# Mutational analysis of a minibinder against an Aurantimicrobium carrier domain-containing protein

Target, carrier domain-containing protein from Aurantimicrobium: MSTMFEETFIAHALRDYLRPIAGESEVKWMDLSLSAGEPVDAICMGLGIAEHFSVSLPPLFVEKIEAIEGLREIESQFIQEKLANLPTWWELAS

Starting binder: MSEEEERRLRRYSFRFEFIRYLLKKLIEIVLEDDEEISEEEYEEKIEKVAKLIKLLLRAMRELEEA

Predicted starting complex, target first:
Amino acid sequence: MSTMFEETFIAHALRDYLRPIAGESEVKWMDLSLSAGEPVDAICMGLGIAEHFSVSLPPLFVEKIEAIEGLREIESQFIQEKLANLPTWWELAS
Amino acid sequence: MSEEEERRLRRYSFRFEFIRYLLKKLIEIVLEDDEEISEEEYEEKIEKVAKLIKLLLRAMRELEEA
Repeated sequence: MSTMFEETFIAHALRDYLRPIAGESEVKWMDLSLSAGEPVDAICMGLGIAEHFSVSLPPLFVEKIEAIEGLREIESQFIQEKLANLPTWWELAS
Repeated sequence: MSEEEERRLRRYSFRFEFIRYLLKKLIEIVLEDDEEISEEEYEEKIEKVAKLIKLLLRAMRELEEA
């Protein structure tokens, strides 16, 4: 079972991972949700950024995101849709 | 037509997609059936709605400024 700390940790890690790729102005959108105490919404925004910049995520990172429990249906649908749209970890090499 | 214009439109689109997500979530919470919730649960719902409204307004302001 995930906790609020785990979602928050995942959100911050995703933000830090994306910052050098997408830039500070883009990851600032994640801070809107994080400052509101909504780490799941921050993760959703981060996945949208990843999709926009065609960023793949390390498999363990994807696994952690997929393991989040207690999500509303709208949250789960958004996350799954974005994860499906990301390039796989090895596609960037080809 | 122009790749720069298409890229700019996609940037606005994915940010607006996030705003749409937040709005759908807010509507879902507002329309939830409250028939047997406690007064404490109702107050928690109101606080969650207020947070989402504030987040929506901030996101819309950021989109307008971009």

All structures and effects on binding described here were computed, not measured.

## Step 1

Engineered into the starting binder, the first reference, p.Arg15Asp + p.Ala59Met + p.Glu62Asp greatly loosened predicted binding. Binder Arg15 had formed a salt bridge with target Glu26, and binder Glu62 had rested against target Trp29 and Leu32. The variant could not be placed reliably, so repulsion between the new Asp15 and target Glu26 remained only a plausible cause.

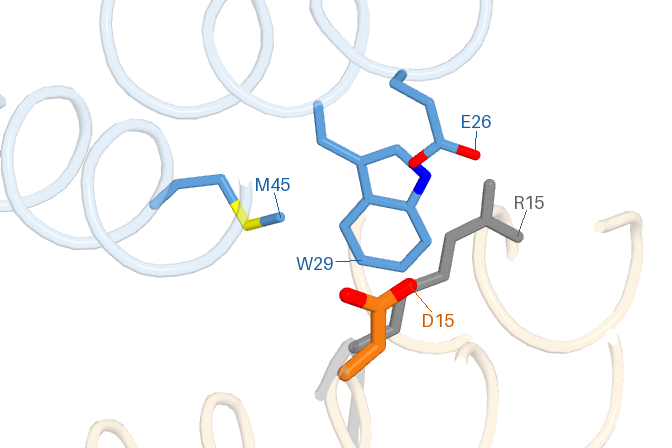
p.Arg15Asp overlaid on the reference pose, with the old side chain gray, the new one orange, and target Glu26, Trp29 and Met45 blue. Only one of the repeated predictions is pictured each time, with dashes for its possible hydrogen bonds; the text counts only contacts that most of the models share.

## Step 2

Introduced into the starting binder, p.Lys25Ala + p.Glu28Val was a setback for predicted binding. Binder Lys25 had paired with target Glu38, Asp41 and Glu75, whereas binder Glu28 only grazed the surface. No dependable pose emerged, but removing the positive charge from this acidic cluster seemed the likelier cause.

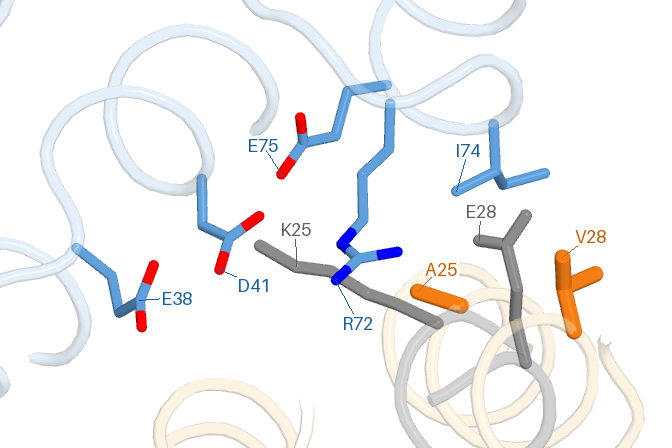
p.Lys25Ala + p.Glu28Val beside target Glu38, Asp41, Arg72, Ile74 and Glu75.

## Step 3

The pair p.Arg15Lys + p.Lys51Arg amounted to an upgrade to predicted binding and was carried forward. In the binder's first helix, Lys15 kept the bridge to target Glu26 and additionally reached Met45. In its second helix, Arg51 turned a marginal contact with target Glu38 into a salt bridge, while binder Lys48, Leu52 and Leu55 settled against that glutamate. Either mutation could have supplied the gain.

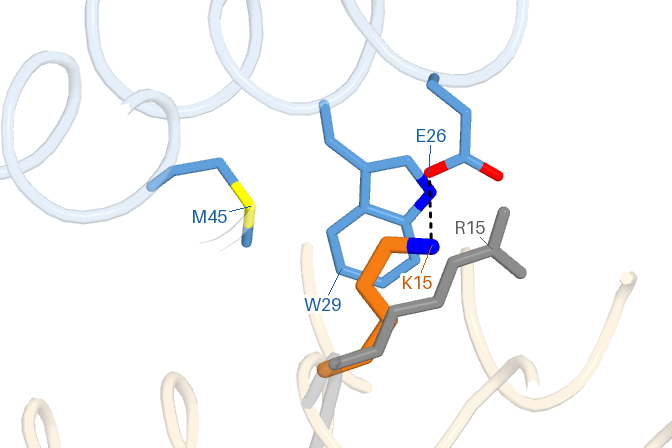
p.Arg15Lys with target Glu26, Trp29 and Met45.

## Step 4

Built into the new reference, p.Lys25Arg + p.Arg58Ala sharply weakened modelled binding. Binder Arg25 bridged target Glu38, Asp41 and Glu75 but brought its charge close to target Arg72. Binder Ala58 lost the hydrogen bond to target Ser35, and binder Tyr21 stopped packing against target Asp41. Arginine's broader head group may have suited position 25 poorly, although its effect was not isolated.

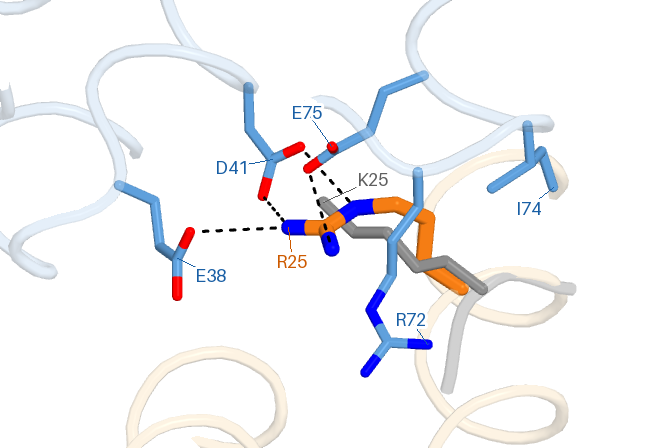
p.Lys25Arg among target Glu38, Asp41, Arg72, Ile74 and Glu75.

## Step 5

Introduced into the reference, p.Glu28Phe + p.Leu52Arg + p.Glu62Tyr set predicted binding back. Binder Phe28 met target Ile74, and binder Arg52 paired with target Asp41. These gains apparently failed to offset the losses: binder position 62 left target Trp29 and Leu32, and binder Arg51 and Leu55 disengaged from target Glu38.

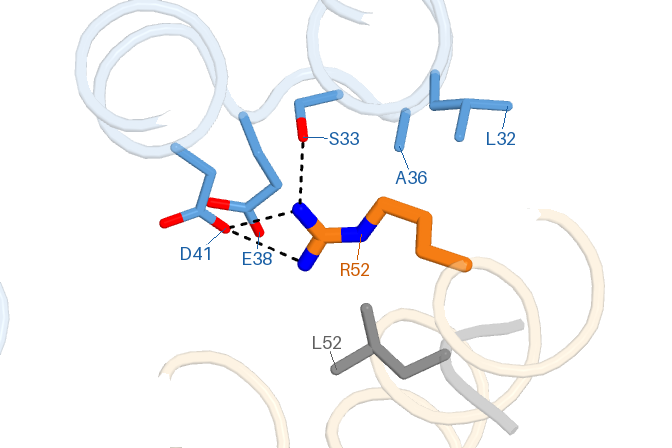
p.Leu52Arg near target Glu38 and Asp41, with the old binder overlaid on the new pose.

## Step 6

The combination p.Lys48Gly + p.Leu55Pro + p.Glu62Asn represented a severe downgrade to computed binding. All three binder positions had touched the target, with Leu55 lying across target Leu32, Ser33, Glu38 and Asp41. No trustworthy pose was obtained. Proline and glycine both disfavor helices and may have disrupted the binder's second helix.

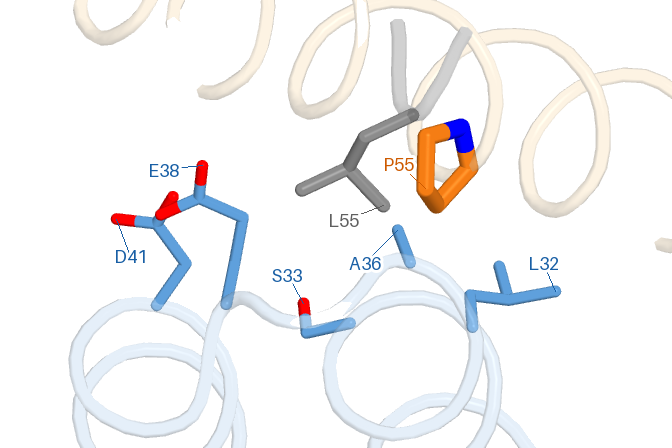
p.Leu55Pro overlaid on the reference pose, near target Leu32, Ser33, Ala36, Glu38 and Asp41.

## Step 7

Engineered into the reference, p.Phe14Tyr + p.Ala59Leu tightened predicted binding and was retained. Binder Tyr14 stayed against target Gly48, Ile49 and His52, reached Met45 and added a hydrogen bond to Glu26. Binder Leu59 packed against target Trp29 and Leu32, which alanine had scarcely reached, and binder Phe18 and Ile19 also closed on that tryptophan. Both the added hydroxyl and the fuller hydrophobic packing were plausible contributors.

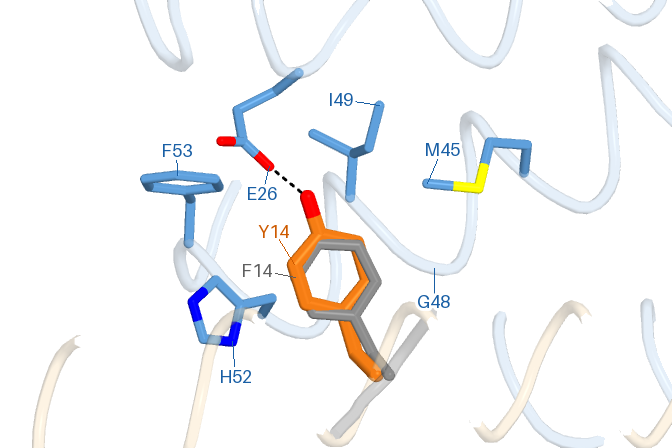
p.Phe14Tyr with target Glu26, Met45, Gly48, Ile49 and His52.

## Step 8

Placed in this updated binder, p.Tyr14His + p.Lys15Tyr was a setback for modelled binding. Both new side chains hydrogen-bonded to target Glu26, but the salt bridge from binder position 15 disappeared, and binder Phe18 and Ile19 came away from target Trp29. Extra hydrogen bonds seemed a poor exchange for charge pairing and nonpolar contact.

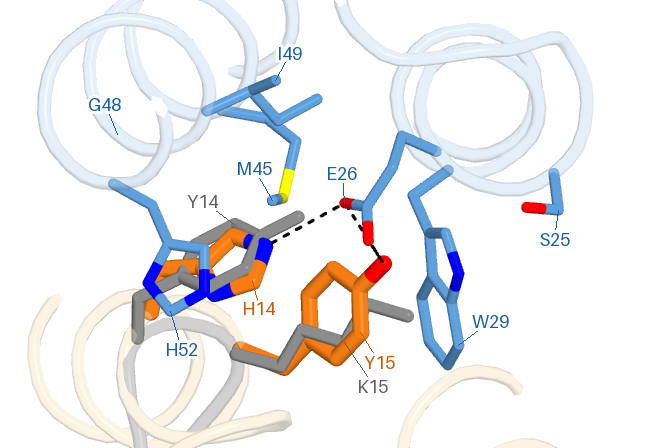
p.Tyr14His + p.Lys15Tyr beside target Glu26, Trp29, Met45 and His52.

## Step 9

The set p.Glu28Leu + p.Lys48His + p.Val49Ile counted as neutral for predicted binding and was not kept. Binder Leu28 touched target Ile74 as glutamate had, and binder His48 replaced a salt bridge to target Glu38 with a hydrogen bond. Binder Lys25 gained a bridge to that glutamate, perhaps compensating. Binder position 49 stayed off the interface.

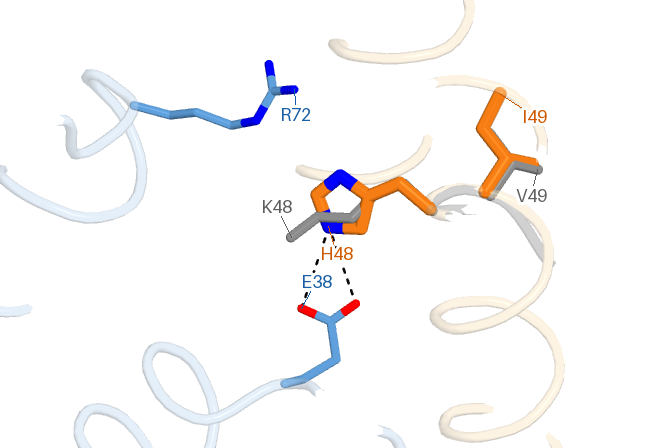
p.Lys48His + p.Val49Ile with target Glu38 and Arg72.

## Step 10

Built into the same reference, p.Leu23Ile + p.Ile46Arg + p.Lys48His preserved computed binding but was not adopted. Binder positions 23 and 46 made no lasting target contact before or after. Target Glu38 again took a hydrogen bond from binder His48 and a salt bridge from binder Lys25.

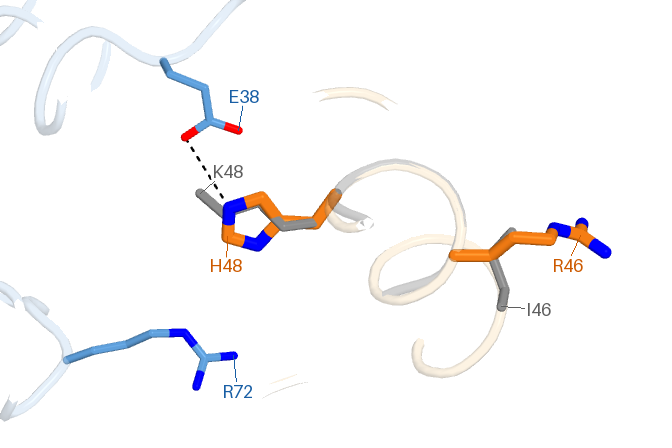
p.Ile46Arg + p.Lys48His with target Glu38 and Arg72.

## Step 11

Introduced together, p.Arg7Glu + p.Tyr12Ile + p.Ile29Val improved predicted binding and defined the new reference. Binder Glu7 gained a hydrogen bond to target His52, and nearby binder Arg11 met target Phe53. The smaller binder Val29 largely withdrew from target Arg72, possibly making room for binder Glu28, which now bridged it. Binder Lys25 also paired with target Glu38, while binder Ile12 made no stable contact. No single mutation could be credited.

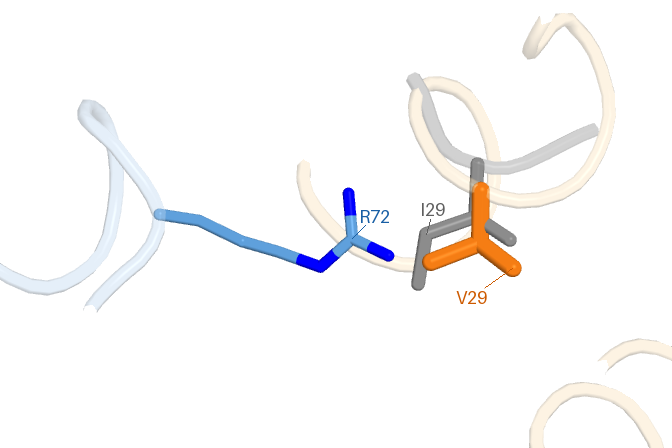
p.Ile29Val beside target Arg72.

## Step 12

The pair p.Tyr21Asp + p.Lys25Asn amounted to a large downgrade to predicted binding. Binder Tyr21 had hydrogen-bonded to target Asp41 and lain against Cys44, Ile74, Glu75 and Phe78; aspartate retained only the last. Binder Asn25 offered hydrogen bonds in place of lysine's salt bridges. Losing a ring and a positive charge while adding an acid probably mismatched this acidic, partly hydrophobic patch.

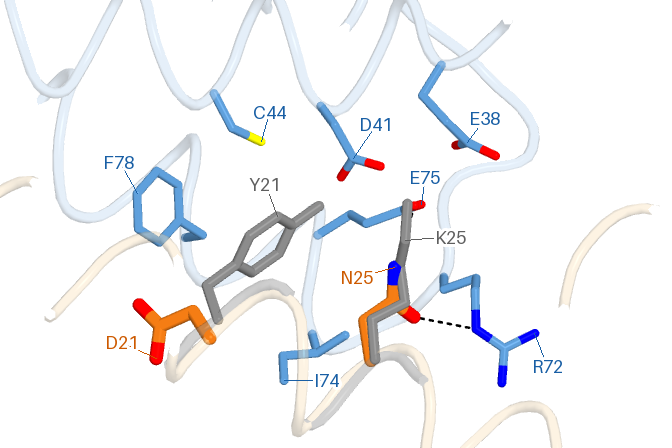
p.Tyr21Asp + p.Lys25Asn among target Glu38, Asp41, Ile74, Glu75 and Phe78.

## Step 13

Engineered into the reference, p.Arg20Thr + p.Leu56Ile left modelled binding about the same and was not retained. Neither binder position engaged the target consistently, with either side chain.

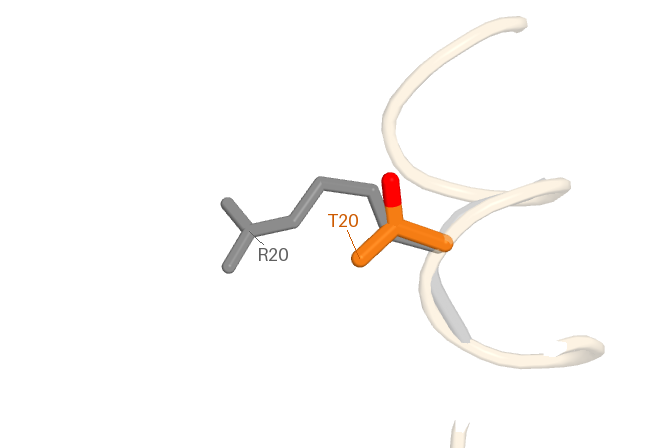
p.Arg20Thr, with no target residue near enough to draw.

## Step 14

Introduced into the reference, p.Lys48His + p.Glu65Lys was neutral for predicted binding and was set aside. Binder His48 once more hydrogen-bonded to target Glu38. Binder Lys65 approached the like charge of target Lys28 without evident net cost, perhaps because a side chain near the terminus can move away.

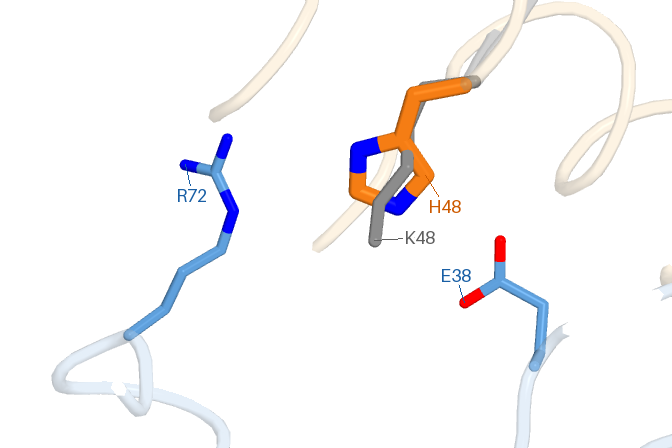
p.Lys48His with target Glu38 and Arg72.

## Step 15

The combination p.Lys15Gln + p.Glu17Val + p.Phe18Trp represented a major downgrade to computed binding. Binder positions 15 and 17 lost their salt bridges to target Glu26 and Lys82, respectively. Binder Trp18 reached target Ile49 but gave up Asp41 and Cys44. Binder Glu7 and Arg11 also left target His52, suggesting that the first helix had shifted.

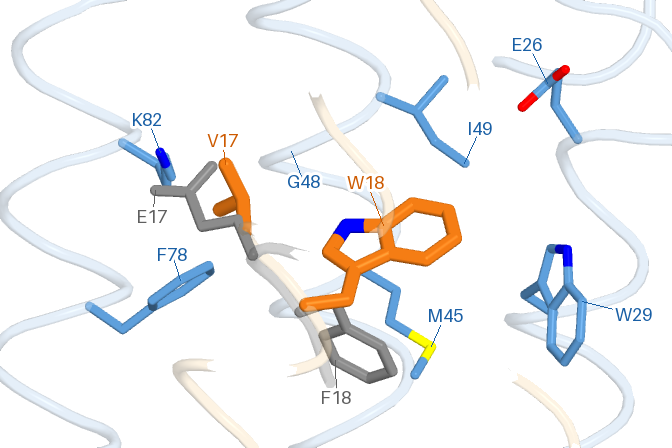
p.Glu17Val + p.Phe18Trp near target Trp29, Met45, Ile49, Phe78 and Lys82.

## Step 16

Built into the reference, p.Val29Ile + p.Arg58Asn preserved predicted binding and was not kept. Binder Ile29 returned to target Arg72, and the bridges from binder Glu28 to that arginine and binder Lys25 to target Glu38 vanished, so neither appeared essential. Binder Asn58 lost contact with target Leu32 but removed a like charge near target Lys28, possibly balancing the losses.

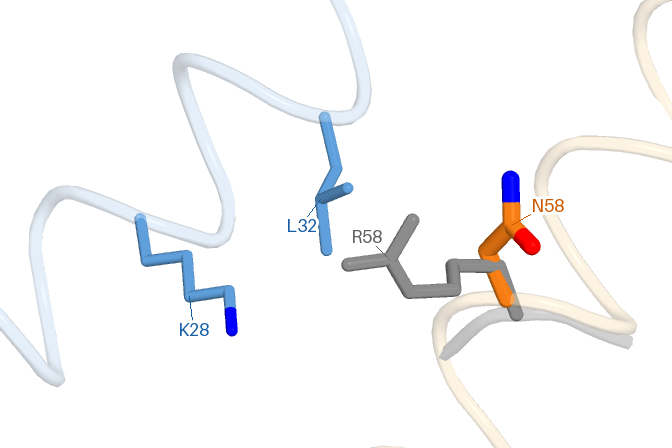
p.Arg58Asn beside target Lys28 and Leu32.

## Step 17

Placed in the reference, p.Leu22Ala + p.Glu32Leu was a large setback for modelled binding. Binder Leu22 had rested against target Asp41, and Glu32 in the binder's loop had bridged target Arg72. Neither replacement held a contact, presumably because alanine was too short and leucine lacked the charge.

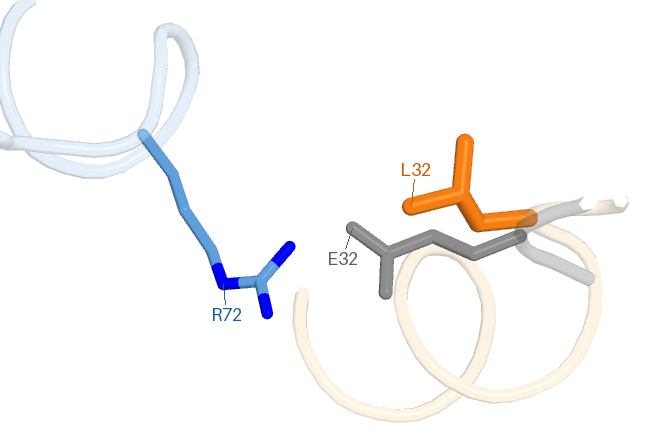
p.Glu32Leu beside target Arg72.

## Step 18

The pair p.Glu7Asn + p.Glu32Trp counted as a steep downgrade to predicted binding. The binder lost its hydrogen bond from position 7 to target His52 and its loop bridge to target Arg72, while its Arg11 released target Glu26 and Phe53. A second large loss involving binder Glu32 suggested that this acid mattered, although it was never mutated alone.

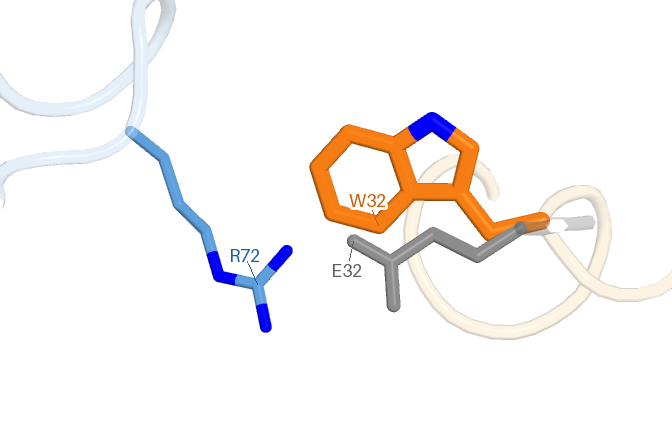
p.Glu32Trp beside target Arg72.

## Step 19

Engineered into the reference, p.Glu17Arg + p.Leu22Ile maintained computed binding and was not adopted. Binder Glu17 had bridged target Lys82 while lying near target Glu51 and Glu81. Arginine removed those two like-charge encounters but created one with the lysine, plausibly an even trade. Binder Ile22 kept the contact with target Asp41.

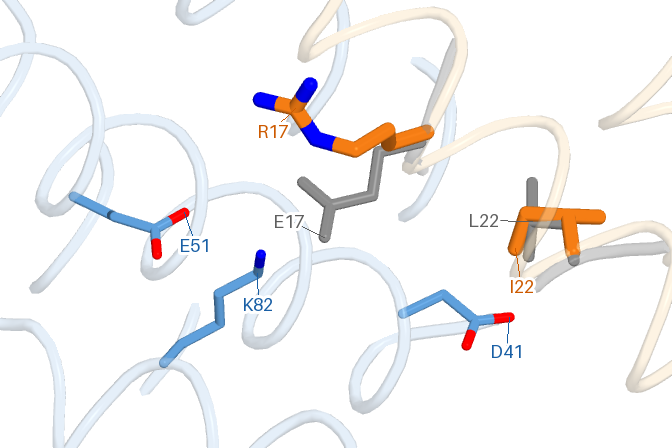
p.Glu17Arg + p.Leu22Ile with target Asp41, Glu51 and Lys82.

## Final design and target preferences

The best design combined the mutations of steps 3, 7 and 11. Its interface was modelled with confidence, and its predicted binding far exceeded that of the starting binder.

Final binder: MSEEEEERLRRISYKFEFIRYLLKKLIEVVLEDDEEISEEEYEEKIEKVARLIKLLLRLMRELEEA

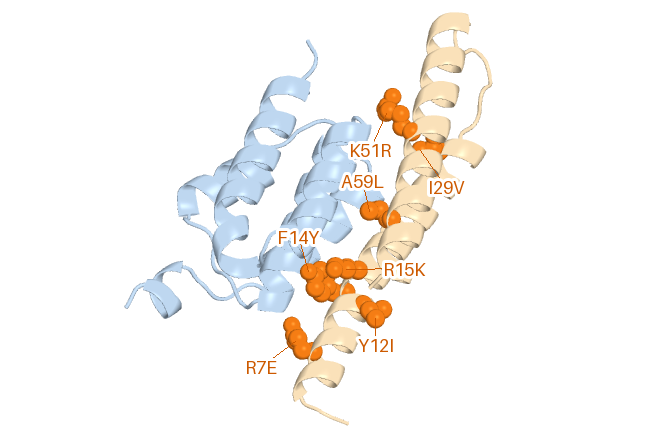
The final complex, with the target pale blue, the binder pale orange and side chains that differ from the start as orange spheres.

The predictions favored an aromatic face on the binder's first helix: Tyr14 near target Glu26 and His52, Phe18 on target Trp29 and Met45, and Tyr21 between target Asp41 and Phe78. Aliphatic binder side chains completed the packing, with leucine or isoleucine at 22 and leucines at 55 and 59 against target Leu32.

Around this core they favored complementary polar groups: binder Lys15 for target Glu26, Lys25 for the target's Glu38, Asp41 and Glu75 cluster, Arg51 for target Glu38, Glu32 for target Arg72, and Glu7 for target His52. Because mutations always came in groups, these assignments remained inferences.

Histidine at binder position 48, arginine at 17, asparagine at 58 and several changes away from the interface were tolerated. The predictions disfavored variants that removed the positive charge at binder position 15, replaced Lys25 (even with arginine), Glu32 or Glu62, shortened Tyr21 or Leu22, or put proline and glycine into the second helix.